# Varying a helical minibinder against ALG13

The target was the UDP-N-acetylglucosamine transferase subunit ALG13 from Bacillota.

Target sequence: MIFVTLGSQKFQFNRILKEIDYLIEKNVIQEKVFAQIGASTYSPKLYEYKNFLNQNEFNQIMNQSSLVITHAGTGAIITALKSHKKVIAIPRLCKYNEHVDDHQLQILEVFTSQNYIYGITDIKKLEEALIAIKKKNFCEFKSNNLKFLEDLEKELL

Starting binder: SKYKRAFTKLYNKLQRFKKMLQKFYRENDNPRYHNIVDILVKMIDKAKRETAAAYNAVADKDDDELDDIVERLESLVQDVVLLAMLL

This is the structural model for those sequences.
Amino acid sequence: MIFVTLGSQKFQFNRILKEIDYLIEKNVIQEKVFAQIGASTYSPKLYEYKNFLNQNEFNQIMNQSSLVITHAGTGAIITALKSHKKVIAIPRLCKYNEHVDDHQLQILEVFTSQNYIYGITDIKKLEEALIAIKKKNFCEFKSNNLKFLEDLEKELL
Amino acid sequence: SKYKRAFTKLYNKLQRFKKMLQKFYRENDNPRYHNIVDILVKMIDKAKRETAAAYNAVADKDDDELDDIVERLESLVQDVVLLAMLL
Repeated sequence: MIFVTLGSQKFQFNRILKEIDYLIEKNVIQEKVFAQIGASTYSPKLYEYKNFLNQNEFNQIMNQSSLVITHAGTGAIITALKSHKKVIAIPRLCKYNEHVDDHQLQILEVFTSQNYIYGITDIKKLEEALIAIKKKNFCEFKSNNLKFLEDLEKELL
Repeated sequence: SKYKRAFTKLYNKLQRFKKMLQKFYRENDNPRYHNIVDILVKMIDKAKRETAAAYNAVADKDDDELDDIVERLESLVQDVVLLAMLL
């Protein structure tokens, strides 16, 4: 199963949802798809969806998934990586009214350049990503400097 | 006002956070960590600019501008904390 998760942000991310319908129609995606669509206004036509998930629902769907397609939110990416899932991430962009700014481009660059995820910016590249990710291997996510991170978190509180 | 004091405190916390990351950079000779710290420092500098803009929006009584800035700032600070987990 492919899990599509767009987070709980107040902005739509319709271009992902539309492209997934198109790729199902083309038989590029033949797996079952479930989507958490958040505040998106496009209603998927060919796959199951829900606006928001509670923690139990989210964990259940994540555990059943073989692949995660998500926005380039740091929390969403880290959650999928901790569950040992392959991740395709697409950044929310201001020009499409998907976010207040383009800061997700920086998030995408960090995780992609460090070989944690398959990052794309152009939604038309999603088909290529779905094919390529089957054979791609990624770095395992783990925290390397727990003491430093504890001190850092304490400073921000 | 108490809002101006809160944004001043946040600005100072962000500066301390930046100094901690710069110390980590100097103490760890690893190009991977250096690349991550460089990105985090840029994000913190942006957050500091947004905090200063919020301070001015309070002074100008521009509530719509203030709400927009706070939303961006909350998202940016959260991402800084979470990205630091890659270190």

Every structure and binding outcome described here was predicted by computer, and none was measured in an experiment.

## 1. Arginine 16 to valine

In the starting binder, the first parent, Arg16 on helix 1 lay against the target's Glu155 and formed a salt bridge with it. Changing it to valine left the ranking about the same, and the parent was kept. Val16 still touched Glu155 but could not pair with its charge, which suggests that the salt bridge contributed little.

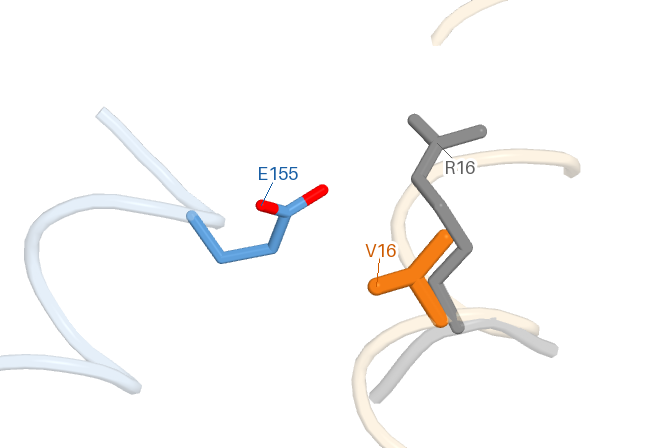
Arginine 16 to valine beside the target's Glu155, with the old side chain in gray, the new one in orange and the target in blue. Dashes in these pictures mark polar contacts in a single prediction; some don't hold up in repeat predictions, and the text doesn't count them.

## 2. Arginine 16 to asparagine

The same arginine, partner of the target's Glu155, was next changed to the shorter, neutral asparagine. This mutant scored about level with the parent and was set aside. Asn16 made a hydrogen bond to Glu155. With charged, polar and hydrophobic side chains faring alike, the position appeared tolerant.

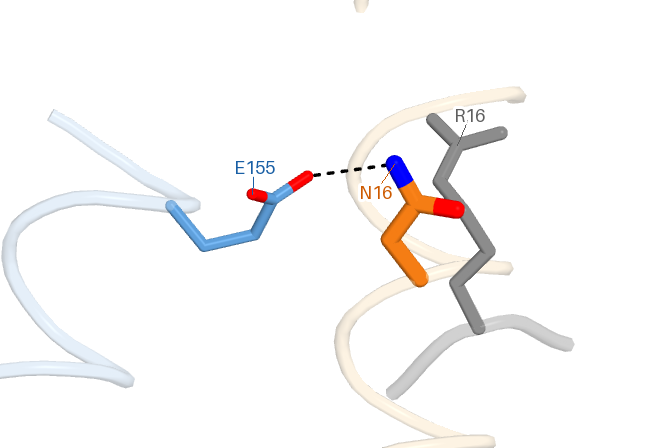
Arginine 16 to asparagine, with the target's Glu155.

## 3. Phenylalanine 17 to glutamine

Phe17, on binder helix 1, rested against the target's Leu152 and Leu156. With glutamine in its place, the mutant ranked far higher and became the parent.

Gln17 kept the contact with Leu152, while Leu156 found other binder partners: Val77 packed against it and Lys13 hydrogen bonded to its backbone. Farther away, binder Arg72 traded its contact with target Val100 for a salt bridge to Asp101, and polar links to the target's Gln114 and Lys10 were lost. Removing an aromatic ring from a hydrophobic patch is often costly, but this rigid ring may have kept its neighbors from settling against the target.

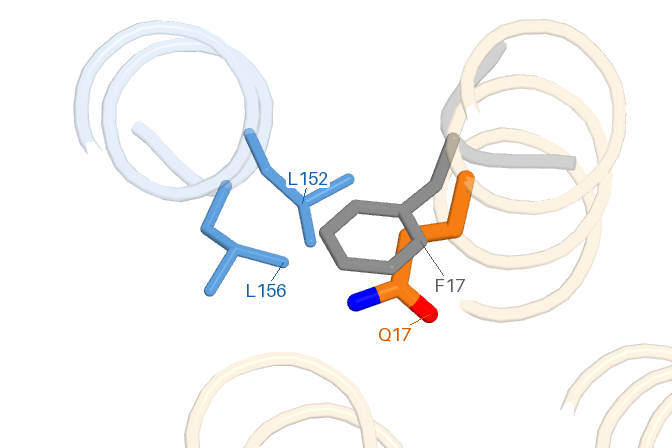
Phenylalanine 17 to glutamine, with the target's Leu152 and Leu156.

## 4. Valine 81 to isoleucine

Val81, on binder helix 3, touched the target's Leu152, Glu153 and Leu156. Isoleucine, one carbon larger, scored below the parent and was not kept. Ile81 no longer met Leu152, and binder Lys13 lost its hydrogen bond to Leu156, although binder Arg32 regained one to target Gln114. The extra bulk may have fitted poorly in this parent.

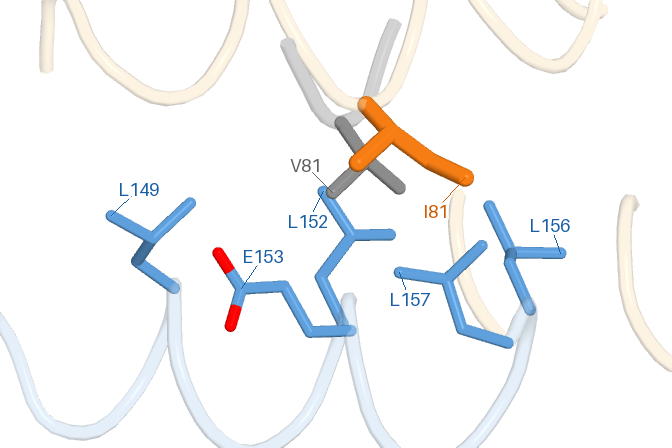
Valine 81 to isoleucine, with target residues including Leu152, Glu153 and Leu156.

## 5. Leucine 76 to lysine

Leu76, on binder helix 3, had no consistent contact with the target. The lysine mutant was predicted to bind much more tightly and took over as the parent.

Lys76 formed a salt bridge with the target's Asp101 and lay against His103. Nearby, binder Asp79 gained a hydrogen bond to His103, and binder Arg72 returned to target Val100. Lysine carries a positive charge at the end of a long, flexible chain, which probably let an idle position reach the acidic target loop.

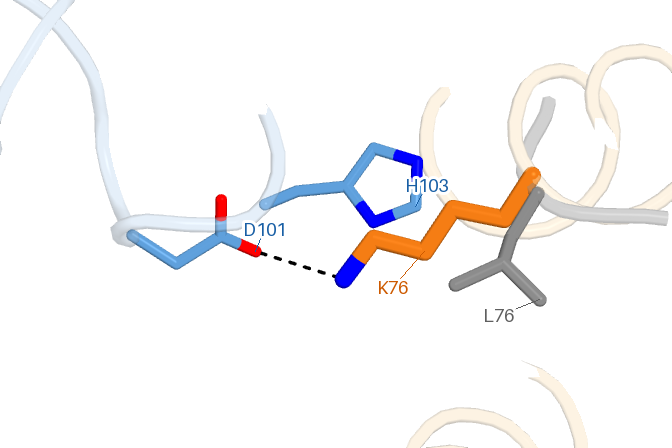
Leucine 76 to lysine, with the target's Asp101 and His103.

## 6. Methionine 43 to isoleucine

Met43, on binder helix 2, leaned on the target's Gln106. Swapping it for isoleucine made no clear difference to the ranking, so methionine stayed. Ile43 touched the same glutamine, and a branched hydrophobic side chain apparently served as well as a flexible one.

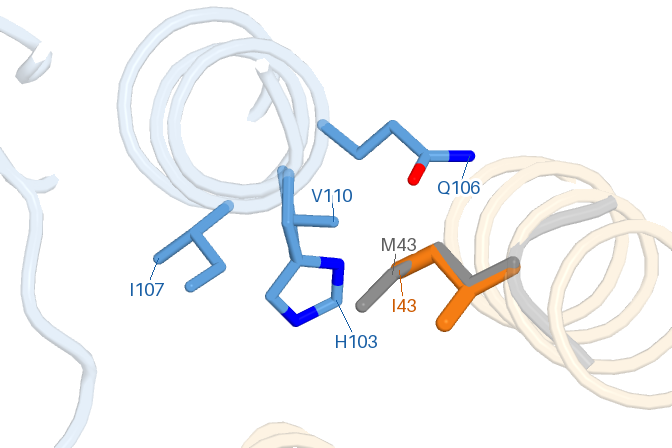
Methionine 43 to isoleucine, with the target's His103, Gln106, Ile107 and Val110.

## 7. Leucine 21 to arginine, isoleucine 36 to valine and aspartate 79 to proline

This mutant altered each binder helix. Leu21 had packed against target Phe148, Ile36 had touched target Gln114, and Asp79 had hydrogen bonded to target Thr74 and His103. The modelled interface deteriorated sharply, and the parent was retained.

The binder shifted on the target. Arg21 left Phe148 and only grazed target Asn144, Val36 stayed on Gln114, and Pro79 held just a backbone hydrogen bond to Thr74. Helix 1 also lost contacts with the target's Leu152 and Glu155. Either a helix-breaking proline or a charge placed at an aromatic contact could have done the damage, but their effects were not separated.

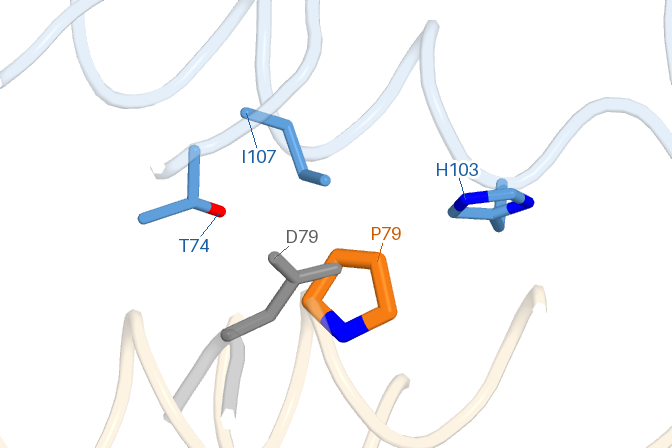
Aspartate 79 to proline, with the target's Thr74, His103 and Ile107.

## 8. Methionine 85 to leucine

Near the end of binder helix 3, Met85 sat against the target's Phe141 and Leu149, with its backbone hydrogen bonded to Ser143. The leucine mutant ranked alongside the parent and was not carried forward. Leu85 preserved those contacts and added target Ile78, while binder Tyr33 gained a hydrogen bond to target Asn144. The site seemed to accept either hydrophobic residue, with no evident benefit from the added contacts.

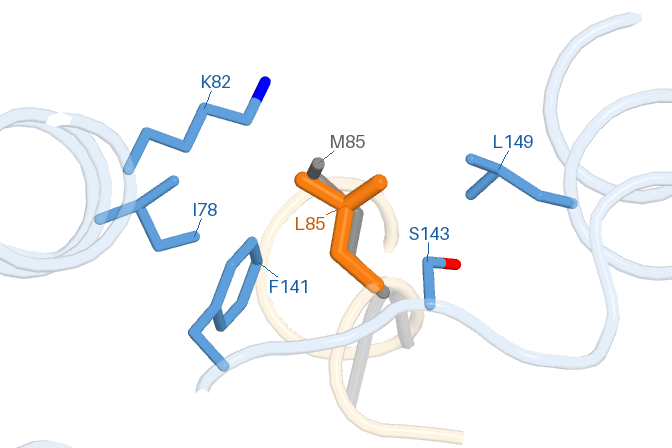
Methionine 85 to leucine, with target residues including Ile78, Phe141, Ser143 and Leu149.

## 9. Isoleucine 39 to glutamine

Ile39, on binder helix 2, contacted the target's Glu109 and Val110. With glutamine there, the modelled interface improved, and the mutant became the parent.

Gln39 gave up Glu109, stayed against Val110 and hydrogen bonded to target Ser113. Packing also spread elsewhere, as binder Met43 reached target His103 and Ile107 and binder Met85 reached target Ile78. Glutamine probably suited this partly polar surface because its stem can pack while its amide forms hydrogen bonds.

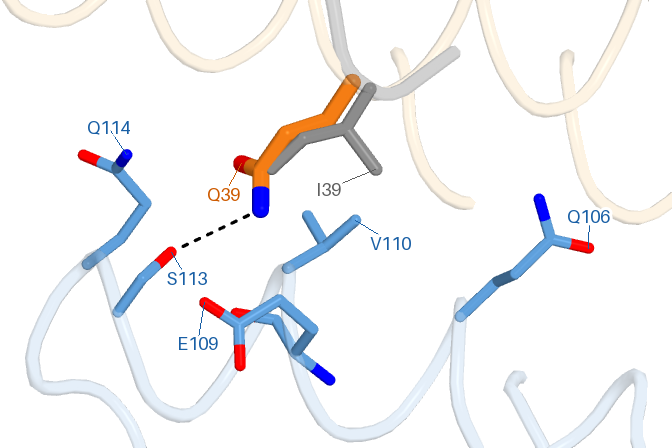
Isoleucine 39 to glutamine, with target residues including Glu109, Val110 and Ser113.

## 10. Alanine 84 to tryptophan

Ala84, on binder helix 3, only brushed the target's Leu149 and Leu152. Replacing it with tryptophan gave a mutant that ranked lower, so alanine remained.

Trp84 did pack against the target's Phe148 and Leu152. On binder helix 1, however, Lys13, Arg16 and Gln17 lost their respective links to target Leu156, Glu155 and Leu152. The large ring may have made room for itself at the neighboring helix's expense.

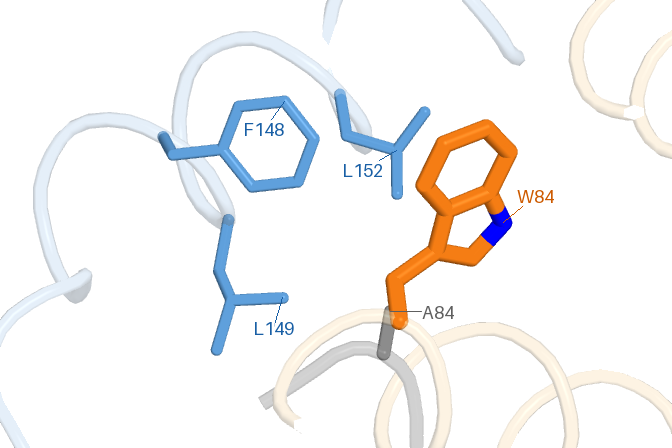
Alanine 84 to tryptophan, with the target's Phe148, Leu149 and Leu152.

## 11. Lysine 76 to asparagine

The binder's Lys76, which paired with target Asp101 and lay against His103, was changed to asparagine. Predicted binding was weaker, and lysine was kept. Asn76 touched and hydrogen bonded to His103, but the salt bridge was gone, and binder Met43 lost contact with target His103 and Ile107. Since lysine outranked both leucine and asparagine, its charge and reach were the likely advantages.

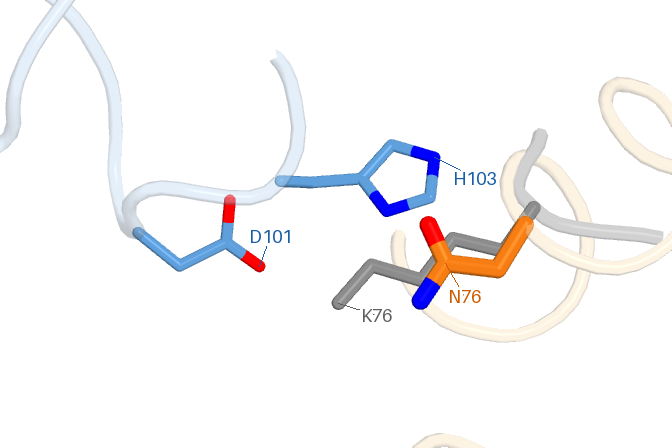
Lysine 76 to asparagine, with the target's Asp101 and His103.

## 12. Arginine 16 to valine, leucine 83 to phenylalanine and alanine 84 to threonine

In the parent, Arg16 paired with target Glu155. On binder helix 3, Leu83 nestled among target Thr74, Val110 and Phe111, and Ala84 lightly touched target Leu149 and Leu152. The triple mutant scored far below the parent and was dropped.

Val16 made only glancing contacts, Phe83 added target Ile107, and Thr84 pressed on target Phe148 and Leu152. Meanwhile, binder Lys13 and Val77 both lost their hold on target Leu156. Val16 alone had been harmless in an earlier parent, so crowding at 83, 84 or both is a plausible explanation, though neither mutation was tested alone.

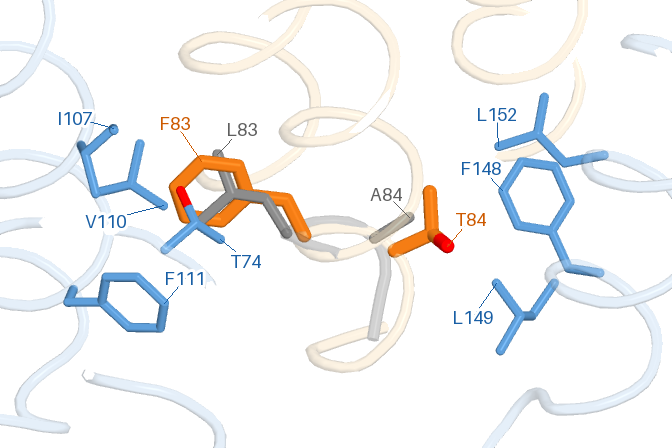
Leucine 83 to phenylalanine and alanine 84 to threonine, with target residues including Thr74, Val110, Phe111, Phe148 and Leu152.

## 13. Leucine 87 to glutamate

The binder's terminal residue, Leu87, lay against target Phe148 and made backbone-to-backbone hydrogen bonds with Asn144 and Asn145. With glutamate there, the mutant was predicted to bind far more weakly, and the parent stood.

Glu87 kept a backbone hydrogen bond to Asn145 but lost Asn144 and Phe148, and binder Met20 came off Phe148 too. A carboxylate is a poor partner for an aromatic face, so the leucine probably helped anchor the binder's end along the target loop.

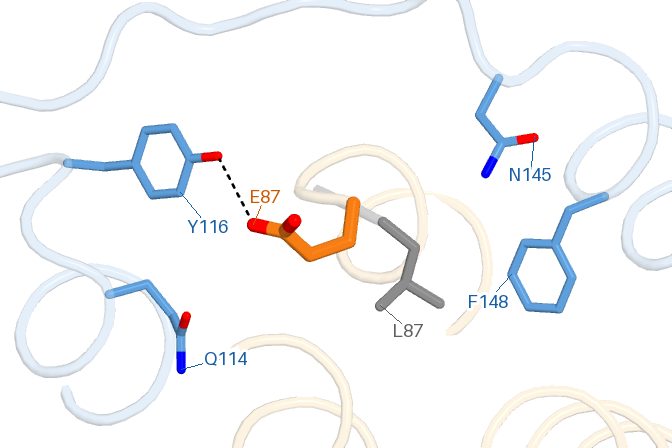
Leucine 87 to glutamate, with the target's Gln114, Tyr116, Asn145 and Phe148.

## 14. Methionine 43 to glycine

In this parent, Met43 spanned the target's His103, Gln106 and Ile107. Cutting it back to glycine produced a mutant that ranked far lower and was discarded. Gly43 scarcely reached Gln106. Because isoleucine had been tolerated, the likely problem was the missing side chain, which leaves a gap and also makes a helix less stable.

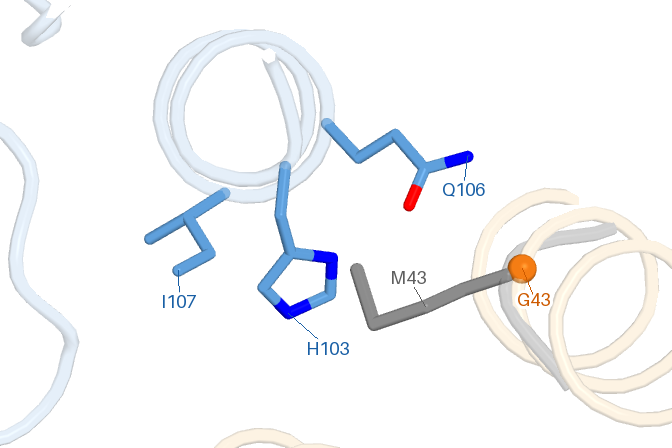
Methionine 43 to glycine, with the target's His103, Gln106 and Ile107.

## 15. Glutamine 78 to histidine

Gln78, on binder helix 3, made only marginal contact with the target's Leu156. Histidine scored about the same, leaving the parent in place. His78 had no lasting partner on the target, consistent with a peripheral position that mattered little.

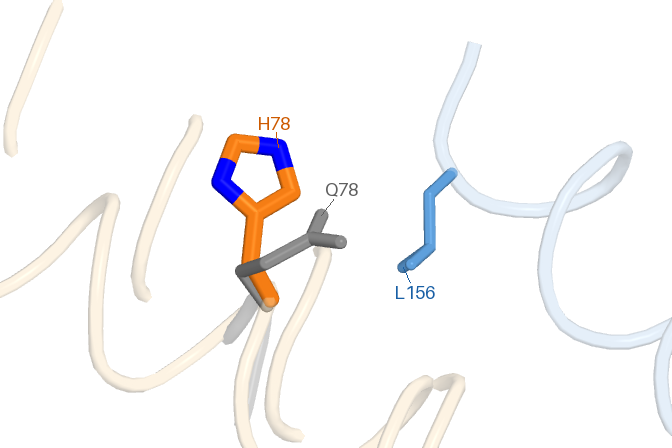
Glutamine 78 to histidine, with the target's Leu156.

## 16. Asparagine 35 to serine, methionine 43 to isoleucine and arginine 72 to asparagine

On binder helix 2, Asn35 skimmed target Gln114, and Met43 covered target His103, Gln106 and Ile107. On helix 3, Arg72 touched target Val100 and formed a salt bridge with Asp101. The combined mutant scored above the parent and replaced it.

Ser35 hydrogen bonded to Gln114, Ile43 packed only against Gln106, and Asn72 kept Val100 while hydrogen bonding to Asp101. Binder Gln39 also gained a hydrogen bond to Gln114, and binder Asp68 formed a salt bridge with target Lys10. The added polar contacts may explain the gain, but no single mutation can be credited.

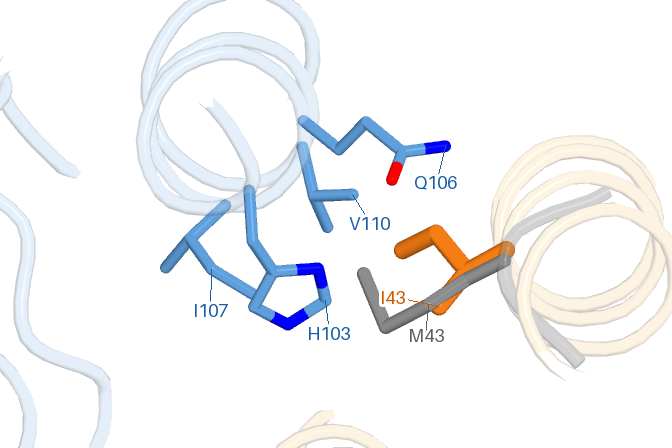
Methionine 43 to isoleucine, shown among the target's His103, Gln106, Ile107 and Val110.

## 17. Valine 81 to isoleucine

Binder Val81, still against the target's Leu152, Glu153 and Leu156, was changed to isoleucine in the new parent. The ranking was essentially unchanged, and valine stayed. Unlike in mutant 4, Ile81 kept all these contacts, which suggests that the cost of the extra carbon depended on the surrounding design.

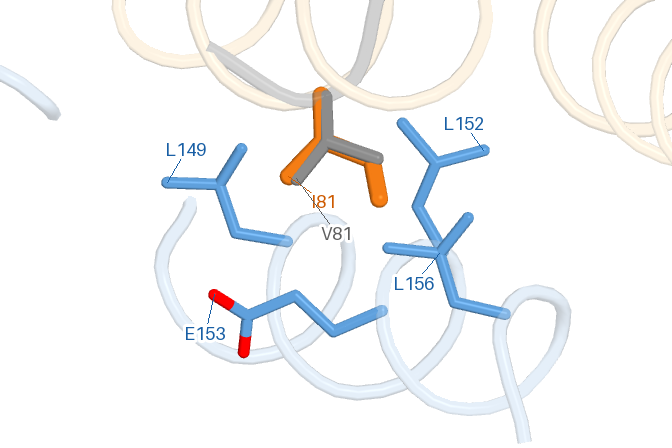
Valine 81 to isoleucine, with the target's Leu149, Leu152, Glu153 and Leu156.

## What the predictions favored

The best design was mutant 16, which ranked far above the start and had a confidently predicted interface. It differed from the start by carrying Gln17, Ser35, Gln39, Ile43, Asn72 and Lys76.

Final binder: SKYKRAFTKLYNKLQRQKKMLQKFYRENDNPRYHSIVDQLVKIIDKAKRETAAAYNAVADKDDDELDDIVENLESKVQDVVLLAMLL

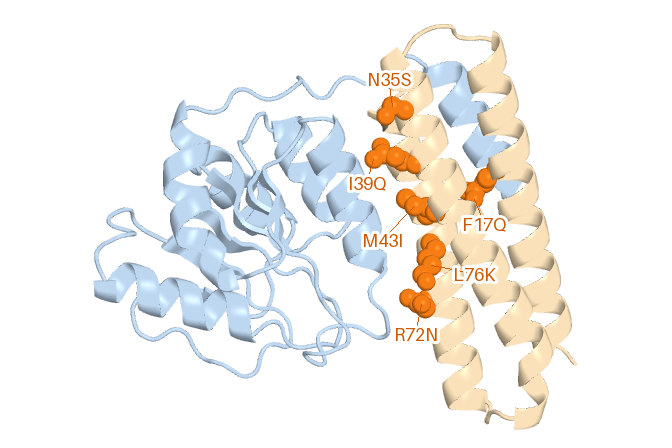
The whole final complex, with the target in pale blue, the binder in pale orange and the side chains that differ from the start as orange spheres.

The predictions favored a binder that covered the target's hydrophobic surface mostly with medium-sized nonpolar side chains. Binder Met20, Leu21, Phe24 and Leu87 gathered around target Phe148, while binder Val77 and Val81 met target Leu156. Binder Leu83, Met85 and Leu86 together covered the target's Val110, Phe111, Tyr116 and Phe141. Many of these were never varied alone, and the clearest evidence was for leucine at 87 and a substantial side chain, methionine or isoleucine, at 43.

Around that surface, the predictions favored well-placed polar groups on the binder: a long, positive residue at 76 for target Asp101, glutamine at 39 for target Ser113 and Gln114, and glutamine over phenylalanine at 17. Binder Ser35, Asn72 and Asp79 supplied further hydrogen bonds whose individual worth was not isolated, while positions 16 and 78 tolerated the single mutations tried.

The changes to avoid, by these predictions, were a bulky ring at binder position 84, a negative charge at 87, glycine at 43 and loss of the lysine at 76. Isoleucine at 81 offered nothing over valine. Arginine at 21, proline at 79, phenylalanine at 83 and threonine at 84 were also suspect, though they were seen only in combinations.